Mutations in a nanobody designed against a nitrilase-related hydrolase

The target was a nitrilase-related carbon-nitrogen hydrolase from Enterobacter hormaechei.

Target sequence: MSRWTIAAAQYAPRHNCVDEHVKHHLHFIAEAASHGCDLVVFPELSLTGPGGTTLPPPPDDLQLAPLLHAAQSRFITVIAGITLQQQKGLALFTPNLSTIWHSTQCNGAGDKPGNDRLTIVD

Starting nanobody (the binder), numbered sequentially along the chain: EVQLVESGGGLVQPGGSLRLSCAASGVTSSNNIMGWFRQAPGKGREFVATHLLIMGFGRTNYADSVKGRFTISRDNAGNSVYLQMNSLRAEDTAVYYCLFIEIFIGSTVRIYDYWGQGTQVTVSS

Backbone model:
Amino acid sequence: MSRWTIAAAQYAPRHNCVDEHVKHHLHFIAEAASHGCDLVVFPELSLTGPGGTTLPPPPDDLQLAPLLHAAQSRFITVIAGITLQQQKGLALFTPNLSTIWHSTQCNGAGDKPGNDRLTIVD
Amino acid sequence: EVQLVESGGGLVQPGGSLRLSCAASGVTSSNNIMGWFRQAPGKGREFVATHLLIMGFGRTNYADSVKGRFTISRDNAGNSVYLQMNSLRAEDTAVYYCLFIEIFIGSTVRIYDYWGQGTQVTVSS
């Protein structure tokens, strides 16, 4: 019997270094996959950080490639926060696509800043 | 608050078809999953099909037992989901429940699930 299990990663970016954030995301992805999750979702700006007075520049897809490999190898879909041309966006990493899908983020109903944690919704 | 209204169940002969509908109201998130689970008498709730809609990207997923016979789809607005059930078998007899999962992506990630009241599908000669 197939299940559709979702993990919400309550991740607060620590630095404006994309490479370091990618390492953190890989850890959360591995944890979600170990629980049999089909989807893990990270908060806005999780990969690029909050920046200073302006949003950080868009990340290079080459820097994000390890997340696509993890999604493919672990058969898990990943949604993470990035910056796109001075606005917030999302990146999608899925085993069903050979490339990273980007989209501008609609303003969601934000809430309190989260702690680093993993929440599984089944 | 999201509310779900299911319809389309009924009695049908083996090999027949039914189309289930689920209309969601009060939806505020553009990132969501809609889908169907079913529960036969004396059994646990079983996954049937889901339609993920995230960032305009749509993806379907099906239980192995229904692949090739059932098709999940959404209307253009994305607030209603349909399950076209073809080549129905006696083992498809169950109460079918609509599932709606809202995904809010902000400074935190919040996920809320809602279930419909169920609609009976009976496959009997």

All structures and binding outcomes described here were predicted by computer rather than measured.

In the variant with S to D at binder position 30, the predicted interaction with the target was preserved. In CDR1, S30 had only grazed target C106, whereas D30 lay against target Q105 and hydrogen-bonded to it. Other hydrogen bonds formed and broke elsewhere, with no clear net benefit, and the starting sequence was retained.

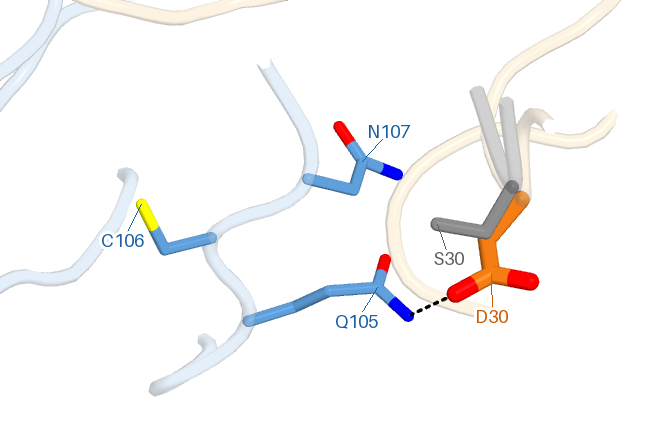
S to D at position 30 near target Q105, C106 and N107, with the old side chain gray, the new one orange and the target blue. Dashes in these pictures mark polar contacts in a single prediction; the discussion ignores those that don't recur across predictions.

Together, I to V at position 105 and V to L at position 109 probably left the binder binding far less tightly. In CDR3, I105 had rested on target V41, P43 and L90, and V109 on target A8, V41, F42 and P43. The variant could not be placed reliably on the target and was dropped. Either shortening one side chain or enlarging the other may have spoiled the fit to this hydrophobic patch.

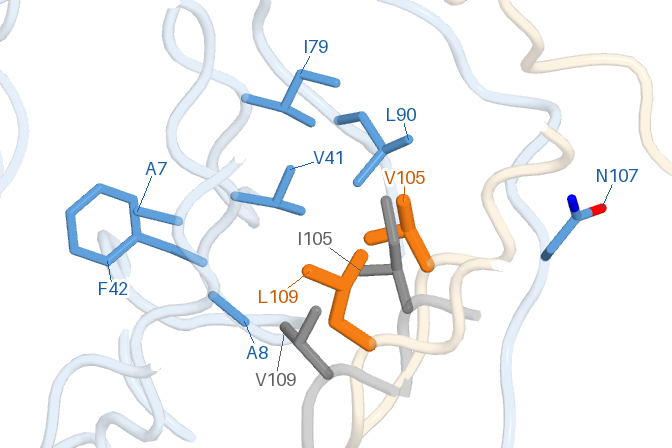
I to V at position 105 and V to L at position 109, with target A8, V41, F42 and L90.

With V to M introduced at position 109, the predicted affinity fell sharply. No dependable model of the complex emerged, and the mutation was discarded. Methionine is hydrophobic like valine but longer, suggesting that the space bounded by target A8 and V41 to P43 required a particular shape as well as nonpolar character.

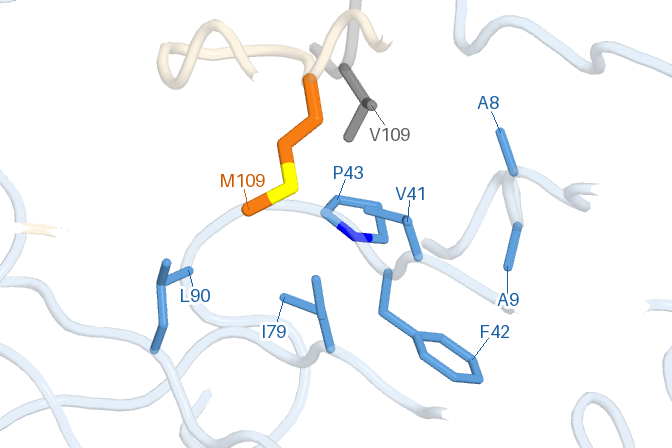
V to M at position 109, with target A8, V41, F42 and P43.

In the variant with S to A at position 107 and V to Y at position 109, the modelled interaction was greatly weakened. Alanine removed the hydroxyl that had bonded to the backbone of target D111, and tyrosine put a large ring in place of the compact valine. The binding arrangement was uncertain, and the variant was not kept. Crowding at 109 was a plausible cause, although the two effects were not separated.

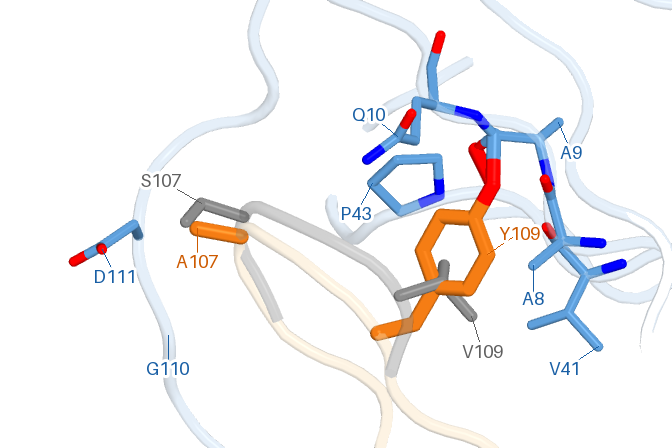
S to A at position 107 and V to Y at position 109, with target A8, V41, P43 and D111.

Probably, V to H at position 109 left the binder binding much less tightly. This variant also lacked a trustworthy bound structure and was set aside. Histidine is bulkier and more polar than valine. Every replacement here had been larger than the original, consistent with a snug hydrophobic site.

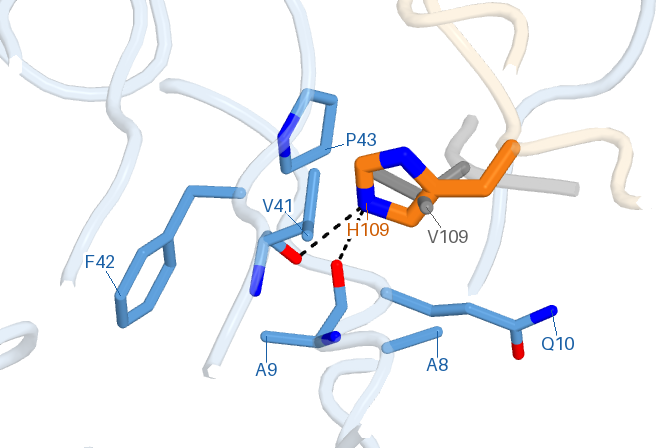
V to H at position 109, with target A8, Q10, V41 and F42.

With T to N at position 108 and R to N at position 110, the computed affinity held steady. Binder T108 had leaned on target P113, while N108 lay against target K112 and hydrogen-bonded to its backbone. Binder R110 and its replacement each only brushed the same target loop. One modest contact seemed to have been traded for another, and neither mutation was adopted.

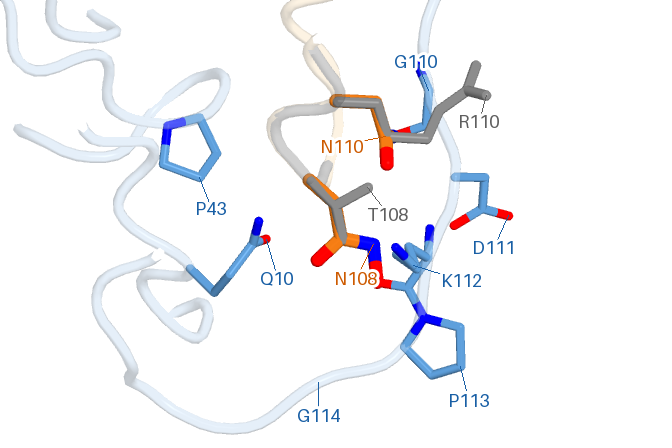
T to N at position 108 and R to N at position 110, with target D111, K112 and P113.

In the variant with S to Q at position 107, the predicted interaction was essentially unchanged. Glutamine gave up the serine's hydrogen bond to the backbone of target D111 and made only glancing contact with target P43 and E44. That bond therefore appeared dispensable. The starting sequence remained the best design so far.

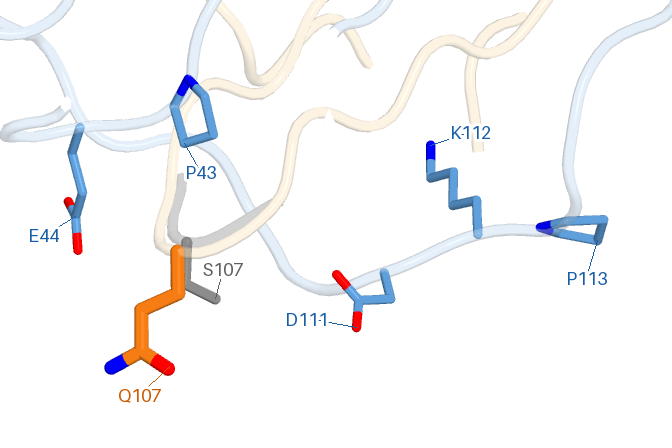
S to Q at position 107, with target P43, E44 and D111.

The mutation of I to Q at position 111 probably left the binder binding less tightly. Binder I111 had nestled against target I6, A8 and V121, but Q111 scarcely reached target I6 and L118. Binder V109 also lost its backbone hydrogen bond to target Q10. A polar amide presumably covered this nonpolar surface poorly, and isoleucine was retained.

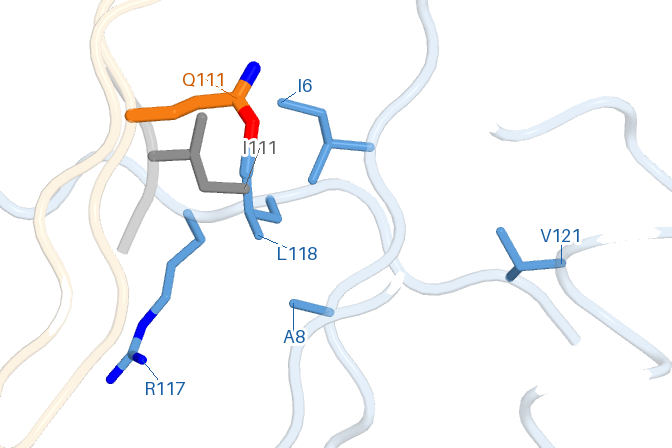
I to Q at position 111, with target I6, A8, L118 and V121.

With T to F introduced at position 108, the modelled affinity stayed level. The ring spread over target Q10, G110, D111 and K112, replacing the threonine's contact with target P113. This largely polar surface perhaps offered little reward for aromatic bulk, and the mutation was not carried forward.

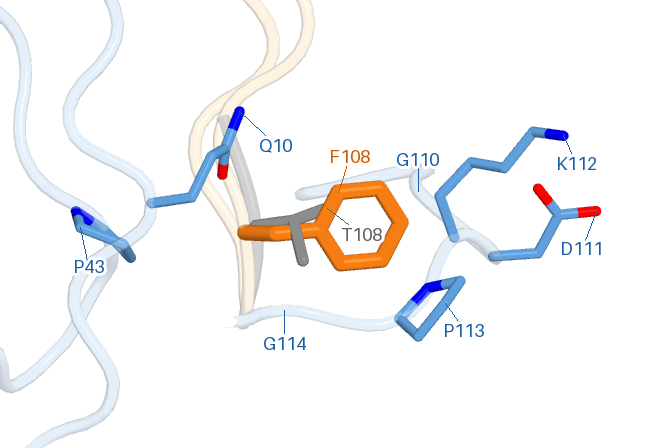
T to F at position 108, with target Q10, G110, D111, K112 and P113.

In the variant with N to T at position 31 and R to K at position 59, the predicted interaction was strengthened. Binder N31 had made no consistent contact, while T31 lightly touched target I79 and L90. In CDR2, R59 had hydrogen-bonded to target N96, whereas K59 lay along target T77 and T94. Binder F47 and I54 also gained contact with target W4 and L90, respectively. Better nonpolar packing may have helped, but neither mutation could be credited alone. This became the best design so far.

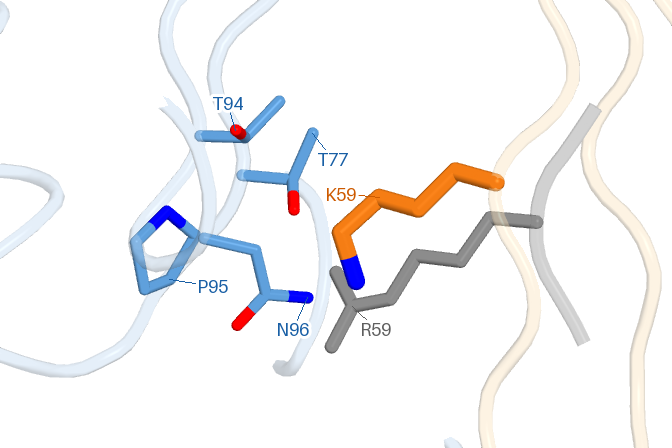
R to K at position 59, with target T77, T94 and N96.

Probably, K to Y at position 59 left this improved binder binding just as tightly. Where lysine had met target T77 and T94, tyrosine reached target L92, T94, L97 and W101. These hydrophobic neighbors should suit an aromatic ring, so the contacts did not explain the lack of gain. Lysine was kept.

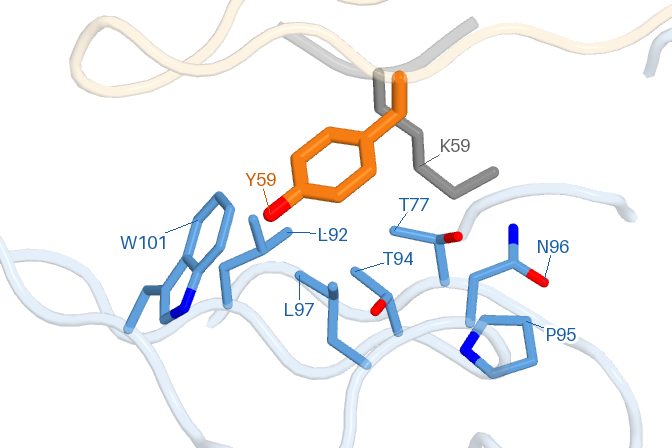
K to Y at position 59, with target L92, T94, L97 and W101.

With I to K introduced at position 101, the predicted affinity rose. This CDR3 residue exchanged packing against target I6 for a hydrogen bond to the backbone of target D122. A long, positively charged side chain plausibly suited that acidic end of the target sequence. Contacts around target W4 also shifted, as binder L52 and K59 engaged it and binder F47 and T50 withdrew. The variant became the best design so far.

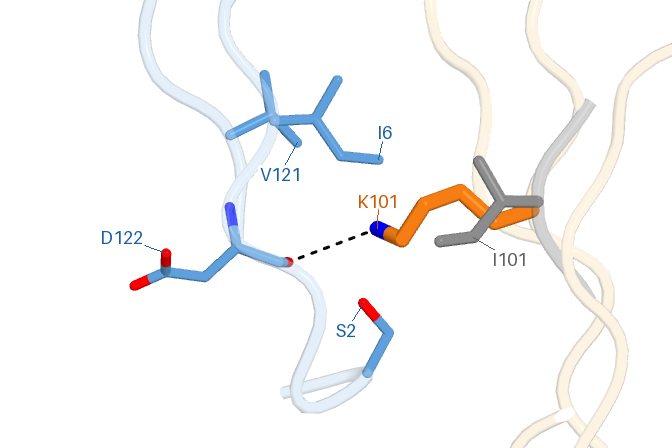
I to K at position 101, with target I6, V121 and D122.

In the variant with K to Y at position 59, now alongside T31 and K101, the computed interaction was strengthened. Both lysine and tyrosine lay against target W4, while binder M55, F57 and F104 gained contact with target S103, W101 and G108, respectively. The same mutation had been neutral when position 59 faced other residues, so the ring may have helped only once it could meet the tryptophan. This became the best design so far.

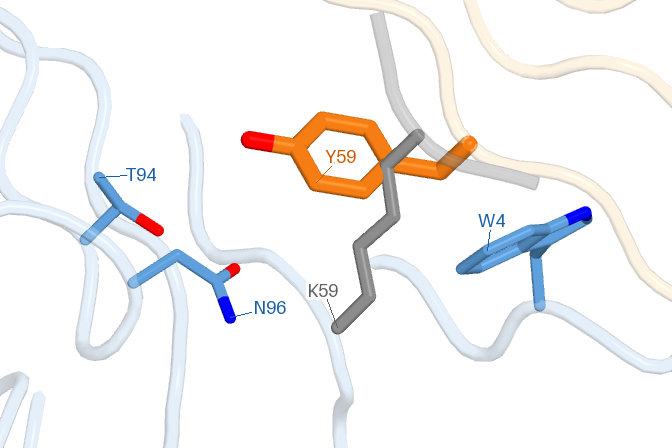
K to Y at position 59, with target W4, T94 and N96.

Probably, I to Y at position 105 left the binder binding less tightly. Tyrosine kept the contacts with target V41 and L90 and the backbone hydrogen bond to target Q105, but exchanged target P43 for I79. Nearby, binder S107 lost its backbone hydrogen bond to target E44. The larger ring may have displaced this part of CDR3, and the mutation was rejected.

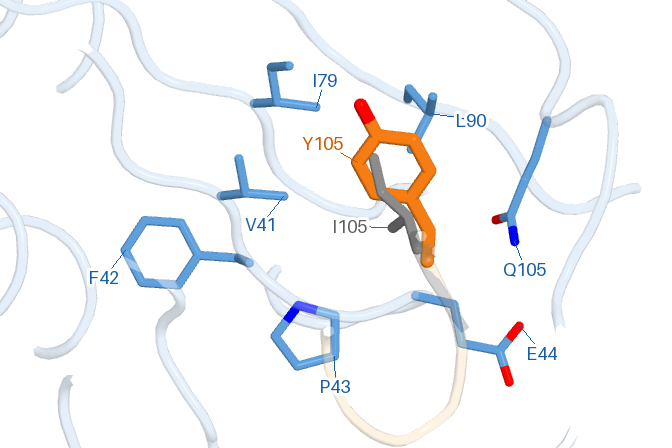
I to Y at position 105, with target V41, P43, I79 and L90.

With S to V introduced at position 107, the predicted affinity held steady. The serine's hydrogen bonds to target E44 and D111 gave way to packing against target D111, K112 and P113. As with glutamine, losing the hydroxyl appeared to cost little. Serine was retained.

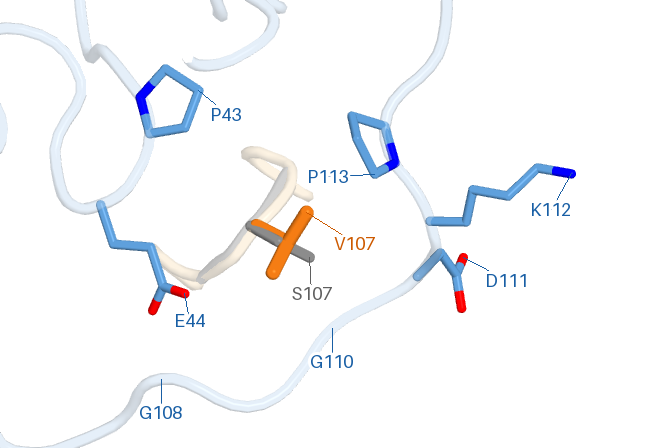
S to V at position 107, with target E44, D111, K112 and P113.

The best design overall carried N to T at position 31, R to Y at position 59 and I to K at position 101. It was predicted to bind far better than the starting nanobody, with a confidently modelled interface.

Final sequence: EVQLVESGGGLVQPGGSLRLSCAASGVTSSTNIMGWFRQAPGKGREFVATHLLIMGFGYTNYADSVKGRFTISRDNAGNSVYLQMNSLRAEDTAVYYCLFKEIFIGSTVRIYDYWGQGTQVTVSS

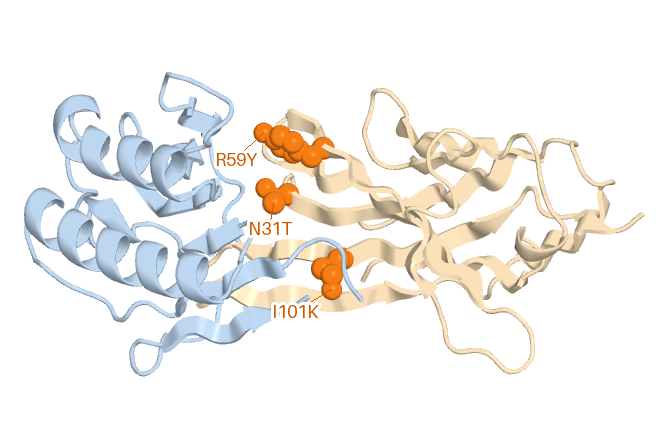
The whole final complex, with the target pale blue, the binder pale orange and the side chains that differ from the start as orange spheres.

The predictions favored a binder that covered the target's hydrophobic strands with closely fitting aliphatic side chains from CDR3. These were V109 against target A8 and V41 to P43, I105 against target V41, P43 and L90, and I111 against target I6 and V121. Binder I103, I54, M55 and F57 extended this nonpolar coverage, although none was mutated.

The predictions also favored lysine at binder position 101 and, in its presence, tyrosine at 59 against target W4. The lysine's bond to target D122 was not evident in the final model, so its role remained uncertain. Threonine at 31 was favored only as part of a pair. Positions 30, 107, 108 and 110 tolerated the tested changes without clear gain, provided V109 remained. The changes to avoid, according to the predictions, were anything larger than valine at 109, a bulky ring at 105 and a polar side chain such as glutamine at 111.